Mutating a nanobody against Gp34.23

The target, Gp34.23: MNCKKKVEVTQTQAQAIEEGKKHYLKMAHEDSEKVIRICGEFKPWEFMRLVFVAEHFLADIGAKPPWEESFAPLNSISPLDLRRAIKYGYVIKEDVENGKAA

The starting nanobody: ELQLVESGGGLVQAGGSLTVSCAASGFTSNAAAMHWSRQAPGKERELVATIIIIGRKYYADTVKGRFTISRDNAKNTLYLQMNSLKPEDTAMYYCARWDDDDDNAFYWGQGTQVTVSG

This is the structural model for those sequences.
């Protein structure tokens, strides 16, 4: 059975994704009752994905400010690709940070 | 089957208040994000207010301080409390829902008209 292709991301995008996962997992562990209320049981990874992707969706549609600092590379990833990267993983392509400037 | 139905729109005088509601039916889980948008005649649709599943809220600058978004998960209902209404708030108000799904499931309601006179 052929699996779906993994999202390709730059090194700086990968770093931003991992930082975001860490941040929202910390949020989940700091309030386990909220996780249970939202997810039905203690599912910190599901909570992390739901909240991270929702926040990114809002940034993408302009409902909140774009990501800043260490999170800024997320601004070049679609919400669907972020969700896929978190749920199914990603592969790192050559870092072409200059590509946005070029 | 899966539906968002807005209600509570109507005619109100400037300076007045109004609450619009969006009832969700057929959904089995809480939305990851919900928002209100509005569209006035001859204008582009504008994001008004957003709430995500953890309760964090965001507002357009044009309504900040006057409008409040909230949700009642037990009733599967989204609310927009609108205070200090101005004629410029006259628009069709639409609720939208975004679910955490592989296909980026996004749902819209049919809208409810809010008209601010005076």
């Amino acid at each position: 059975m052929n699996c779906k292709k993994k999202v390709e991301v730059t090194q700086t995008q990968a770093q931003a994704i991992e930082e975001g996962k860490k941040h929202y997992l910390k949020m989940a562990h700091e309030d386990s009752e909220k996780v249970i209320r939202i997810c039905g049981e203690f599912k910190p990874w599901e909570f992390m994905r739901l909240v991270f992707v929702a926040e990114h969706f809002l940034a993408d549609i302009g409902a909140k400010p774009p990501w800043e600092e260490s999170f800024a590379p997320l601004n070049s990833i679609s919400p669907l690709d972020l969700r896929r990267a978190i749920k199914y993983g990603y592969v790192i392509k050559e870092d072409v940070e200059n590509g946005k400037a070029a | 089957e899966l539906q968002l139905v807005e209600s509570g729109g109507g005619l109100v005088q400037a300076g007045g208040s109004l609450t619009v509601s969006c009832a969700a039916s057929g959904f089995t889980s809480n939305a990851a994000a919900m928002h209100w948008s509005r569209q006035a005649p001859g204008k582009e649709r504008e994001l008004v207010a957003t709430i995500i599943i953890i309760g964090r809220k965001y507002y357009a600058d044009t309504v900040k301080g006057r409008f409040t978004i909230s949700r009642d998960n037990a009733k599967n209902t989204l609310y927009l409390q609108m205070n200090s209404l101005k004629p410029e708030d006259t628009a069709m108000y639409y609720c939208a829902r975004w679910d955490d799904d592989d296909d980026n499931a996004f749902y819209w309601g049919q809208g409810t008209q809010v008209t601010v006179s005076g």

The site is mostly helical, with a hydrophobic surface including Ile38, Leu50, Val51, Phe57 and Leu58, alongside acidic Glu55 and basic Arg49, Arg83 and Lys87. The nanobody brings isoleucines and Arg56 from its CDR2 loop, and aromatic rings and aspartates from CDR3. Numbering runs sequentially along each chain, without an antibody scheme.

All structures and binding effects here are computed predictions, not measurements. Each variant mutates the working design, the best nanobody so far, and is compared with it.

What does leucine in place of Ile54 do?

Result: The variant is predicted to bind far worse. Ile54 nestles against target Ile38, Phe47 and Val51. Leucine is similarly hydrophobic but branches differently; no reliable bound structure emerges, so contacts cannot explain the loss.

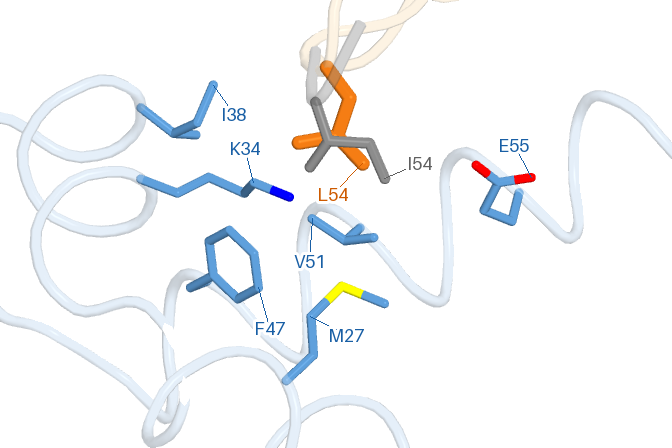
Leucine (orange) in place of Ile54 (gray), with target residues including Ile38, Phe47 and Val51 in blue. Here and below, any dashes link polar atoms that lie close in one sampled model; the text follows the consensus of the predictions, so the two can differ.

What about methionine in place of Thr50, tryptophan in place of Asp101 and tyrosine in place of Asp102?

Result: The modelled interaction gets weaker. Met50 reaches target Phe57 and Ile61 as well as Leu58, while Trp101 stays peripheral. Tyr102 trades a salt bridge with target Arg83 for a backbone hydrogen bond, which may outweigh the added packing.

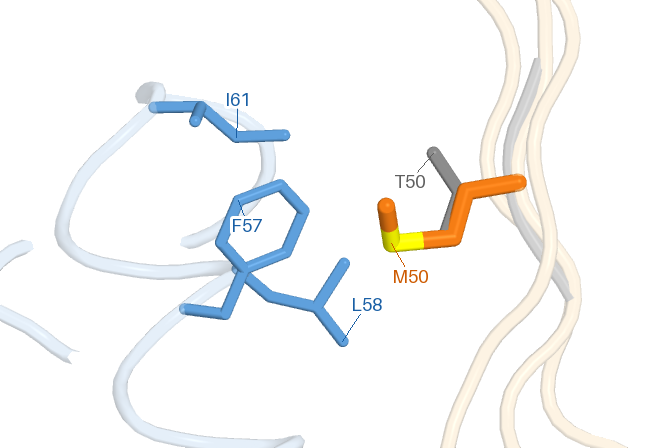
Methionine in place of Thr50 near target Phe57, Leu58 and Ile61, with the old binder overlaid on the new pose.

How do methionine in place of His35, isoleucine in place of Trp98 and serine in place of Asp101 fare?

Result: Predicted binding is about the same, and nothing is kept. Ile98 retains target Phe57 but gives up Val53 and Ala54. Met35 settles against target Ile61 and Ser101 makes a backbone hydrogen bond with target Arg83, perhaps compensating.

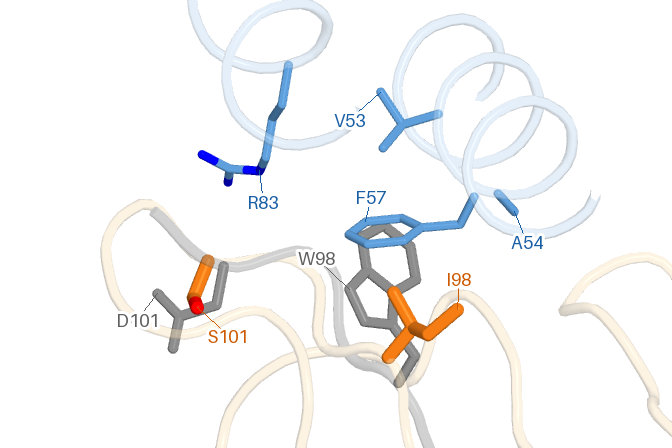
Isoleucine in place of Trp98 and serine in place of Asp101, with target Val53, Ala54, Phe57 and Arg83.

What does tyrosine in place of Asp102 do alone?

Result: It is predicted to weaken binding. The salt bridge with target Arg83 again becomes a backbone hydrogen bond, and binder Tyr58 loses its hydrogen bond to target Glu55. Negative charge seems to suit this basic patch.

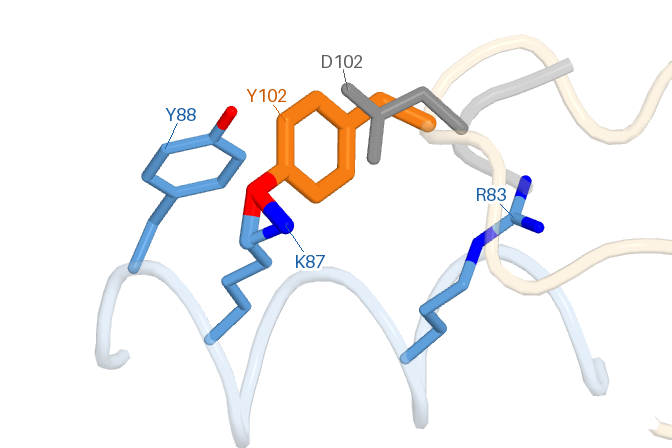
Tyrosine in place of Asp102, beside target Arg83, Lys87 and Tyr88.

What happens with isoleucine in place of both Asn30 and Arg56?

Result: This variant is expected to be a weaker binder. Neither residue at position 30 engages the target consistently. The likelier cause is losing Arg56's salt bridge to target Glu55, along with some neighbouring CDR2 packing.

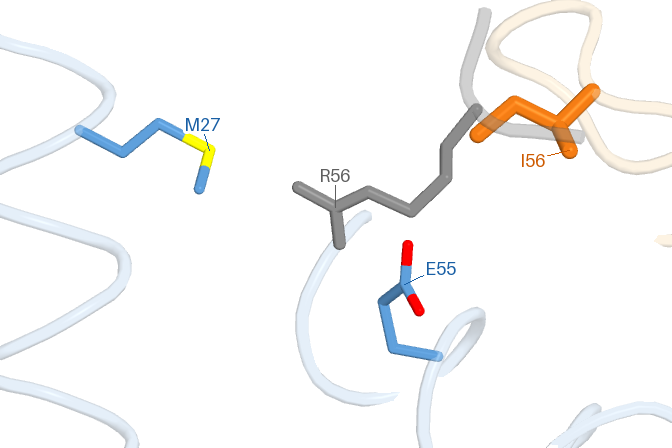
Isoleucine in place of Arg56, with target Met27 and Glu55.

What about leucine in place of Ile54 with arginine in place of Trp98?

Result: The pair is predicted to weaken binding greatly. Both original residues lie on hydrophobic target surface, where arginine's charge could be costly, but without a dependable model of the complex that remains a guess.

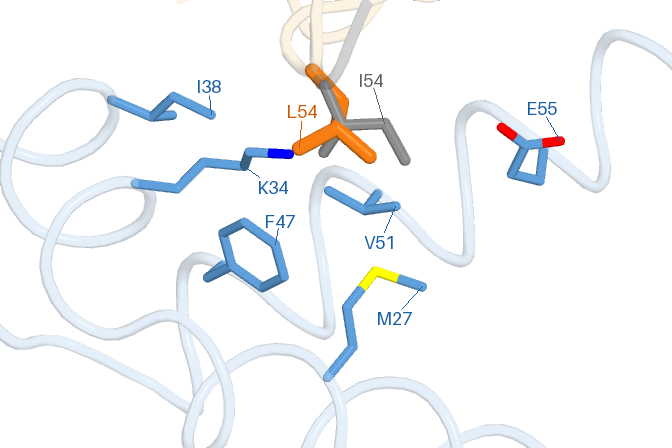
Leucine in place of Ile54, with target Ile38, Phe47 and Val51.

How do histidine in place of Tyr58 and glutamate in place of Trp98 fare?

Result: The modelled interaction holds roughly steady, so the starting nanobody remains the working design. The binder shifts: Glu98 exchanges hydrophobic packing for a salt bridge with target Arg83, and His58 meets target Ala63 instead of Glu55, Leu58 and Lys64. New CDR1 contacts may help offset the losses.

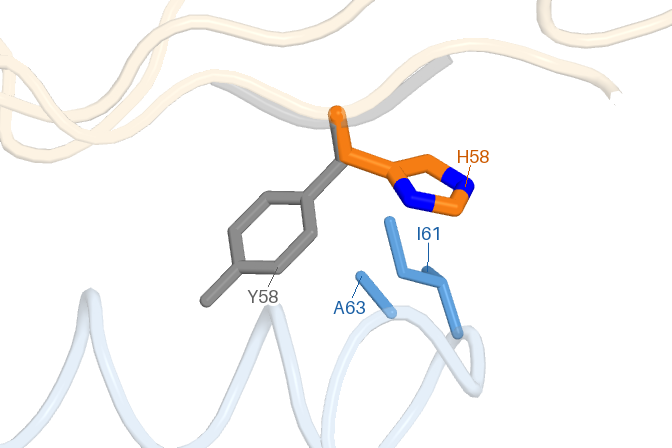
Histidine in place of Tyr58 near target Ile61 and Ala63, with the old binder overlaid on the new pose.

What follows from isoleucine in place of Asn30, histidine in place of Tyr58 and arginine in place of Asn104?

Result: The variant is predicted to bind better and becomes the working design. Ile30 gains hydrophobic contact with target Leu50. His58 hydrogen-bonds to the backbone of target Ala63, where tyrosine bonded to Glu55, and Arg104 just grazes target Leu80. No single mutation can take the credit.

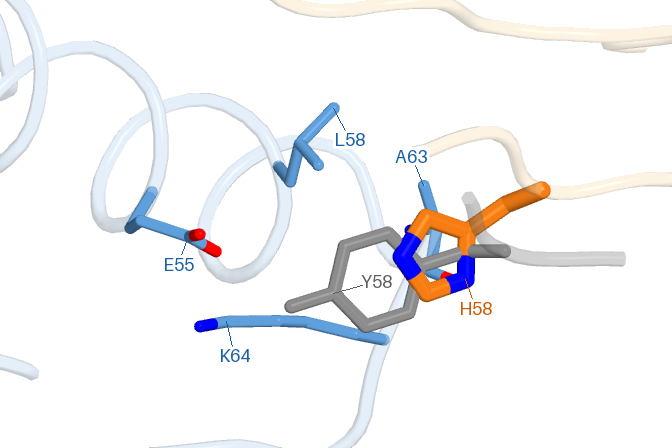
Histidine in place of Tyr58, among target Glu55, Leu58, Ala63 and Lys64.

What about valine in place of Ile52, aspartate in place of Ile54 and glutamate in place of Arg56?

Result: The modelled interaction gets weaker. The smaller Val52 keeps target Leu58 but loses Ala54 and Glu55. Asp54 and Glu56 replace hydrophobic packing and a salt bridge with negative charges near target Glu55, which probably repels them.

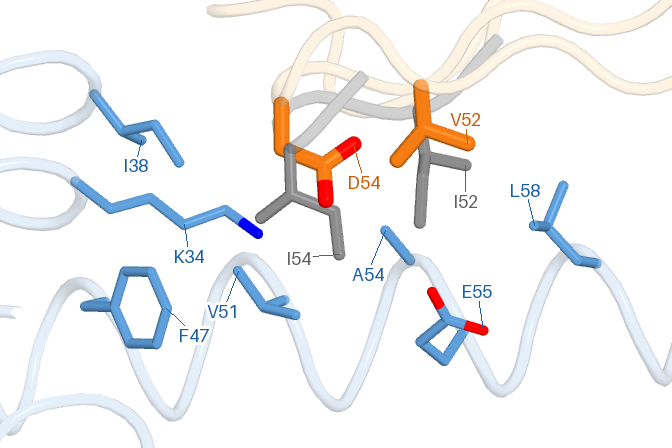
Aspartate in place of Ile54 and valine in place of Ile52, with target Val51, Glu55 and Leu58.

What do phenylalanine in place of Arg56 and glutamine in place of Trp98 do?

Result: The variant is expected to be a much weaker binder. It removes the charge paired with target Glu55 and the ring resting on target Val53, Phe57 and Pro79. Its placement is too uncertain to show new contacts.

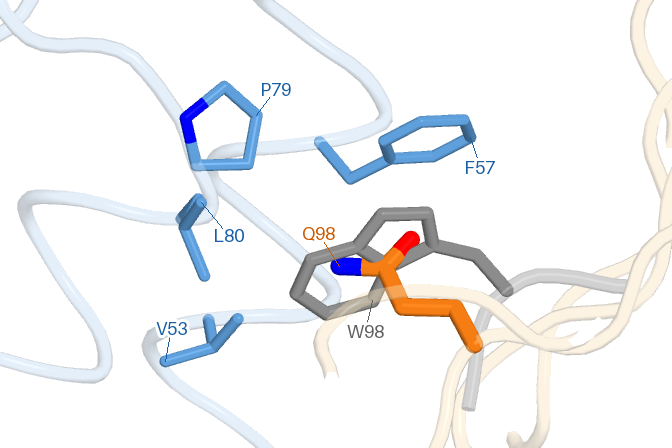
Glutamine in place of Trp98, with target Val53, Phe57 and Pro79.

How does tyrosine in place of Asp100 fare?

Result: It is predicted to weaken binding sharply. Asp100 forms salt bridges with target Arg49 and Arg83. Tyrosine keeps hydrogen bonds to both but lacks the charge, and binder Asp102 loses its links to target Arg83, Lys87 and Tyr88. Asp100 may therefore also position its loop.

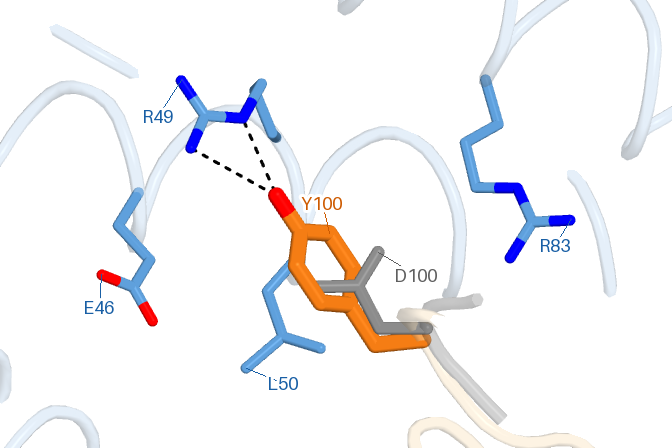
Tyrosine in place of Asp100, beside target Arg49, Leu50 and Arg83.

What happens with glutamate in place of Asp101 and glutamine in place of Asp102?

Result: The nanobody is predicted to bind worse. Glu101 loses a backbone hydrogen bond with target Arg83. Neutral Gln102 forfeits salt bridges to target Arg83 and Lys87 and a hydrogen bond to Tyr88, again suggesting that charge matters here.

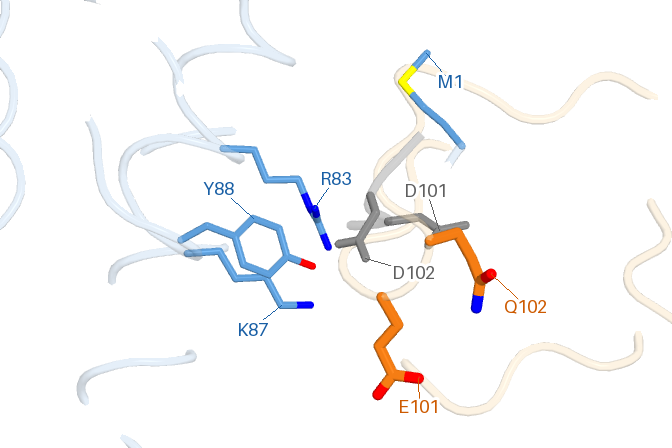
Glutamine in place of Asp102 and glutamate in place of Asp101, with target Arg83, Lys87 and Tyr88.

What about methionine in place of Ile30 and tyrosine in place of Arg104?

Result: Together they are predicted to weaken binding. Tyr104 gains contact with target Phe57, Pro79 and Leu80, but binder Trp98 loses Pro79, so the rings may compete. Met30 also gives up isoleucine's hold on target Leu50.

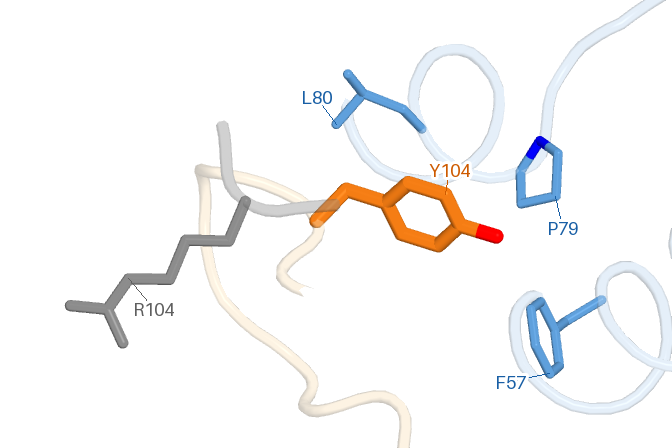
Tyrosine in place of Arg104, with target Phe57, Pro79 and Leu80.

What do leucine in place of Ile54 and methionine in place of Trp98 do?

Result: The modelled interaction gets stronger, and both join the working design. Each touches less than before: Leu54 keeps target Val51, and Met98 keeps target Val53 and Phe57. However, binder Thr50 now reaches target Phe57, and binder Ile53 reaches target Val51. Flexible methionine may let the interface resettle, though the contacts do not establish why leucine is now tolerated.

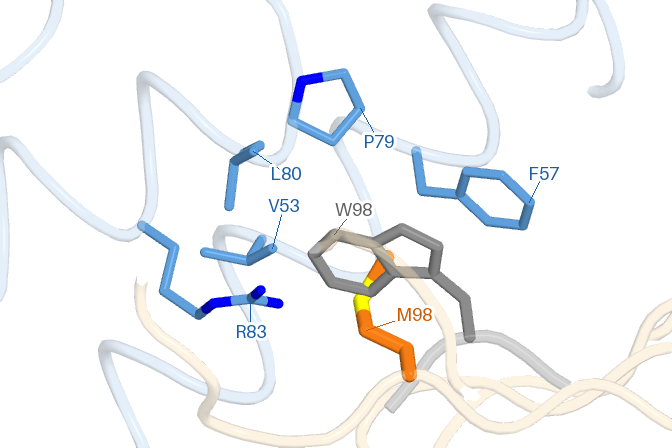
Methionine in place of Trp98, with target Val53, Phe57 and Pro79.

How does leucine in place of Ala105 fare?

Result: It is predicted to strengthen binding and is carried forward. Alanine only brushes target Leu80 and Arg83, whereas the longer leucine rests against target Phe57 and Pro79. That hydrophobic packing apparently outweighs the loop's lost polar contacts with target Arg84.

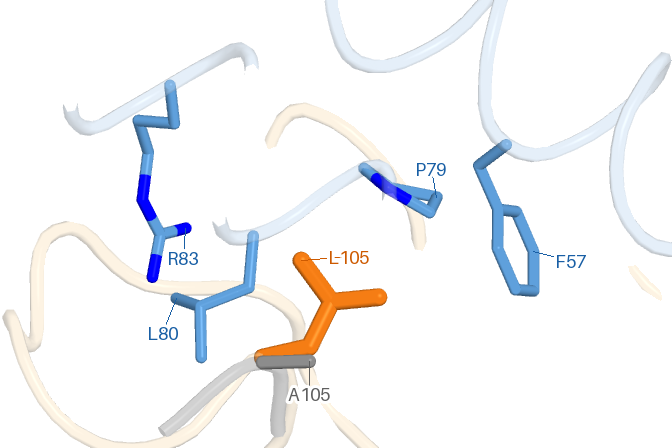
Leucine in place of Ala105, among target Phe57, Pro79, Leu80 and Arg83.

What happens with tyrosine in place of His58 and glutamine in place of Met98?

Result: The variant is predicted to bind far worse. Tyr58 exchanges target Ala63 for Leu58 and Lys64. Polar Gln98 leaves target Val53 and Phe57 to hydrogen-bond with Leu50's backbone, and binder Thr50 and Ile52 lose some packing. Reduced cover of Phe57 may contribute, though neither mutation is isolated.

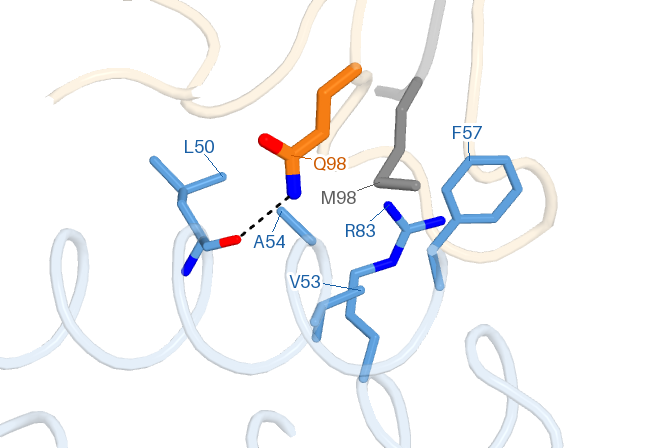
Glutamine in place of Met98, with target Leu50, Val53 and Phe57.

The best design overall carries Ile30, Leu54, His58, Met98, Arg104 and Leu105, and is expected to be a much stronger binder than the starting nanobody.

Its sequence: ELQLVESGGGLVQAGGSLTVSCAASGFTSIAAAMHWSRQAPGKERELVATIIILGRKHYADTVKGRFTISRDNAKNTLYLQMNSLKPEDTAMYYCARMDDDDDRLFYWGQGTQVTVSG

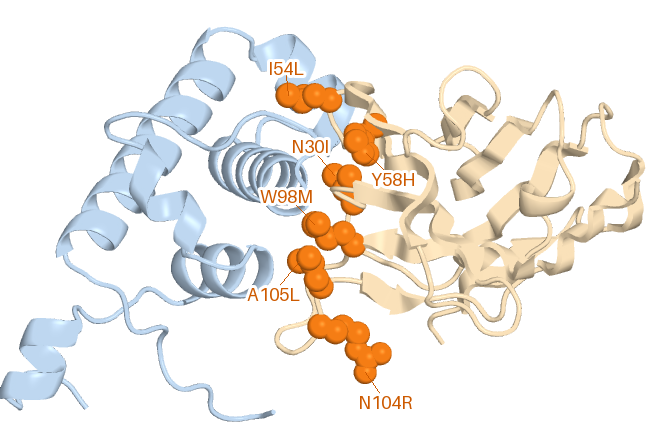
The final complex, with the target pale blue, the binder pale orange and side chains that differ from the start as orange spheres.

Against Gp34.23, the predictions favor broad hydrophobic cover flanked by matched charges. Aliphatic side chains at binder positions 30 and 52 to 54 cover the surface around target Leu50, Val51 and Leu58, while binder Met98, Leu105 and Phe106 gather around target Phe57. Of the adopted mutations, only Leu105 shows its benefit in isolation. For charge, the predictions favor binder Arg56 opposite target Glu55, and aspartates at 100 and 102 facing the target's basic patch of Arg49, Arg83 and Lys87.

They argue against neutralizing those aspartates, removing Arg56 or placing acids near target Glu55. Glutamine and arginine at binder position 98 appear only in variants predicted to bind far worse, although always alongside another mutation. Position 54 calls for a hydrophobic residue judged in context: leucine is strongly disfavored in the starting nanobody, yet belongs to the best design.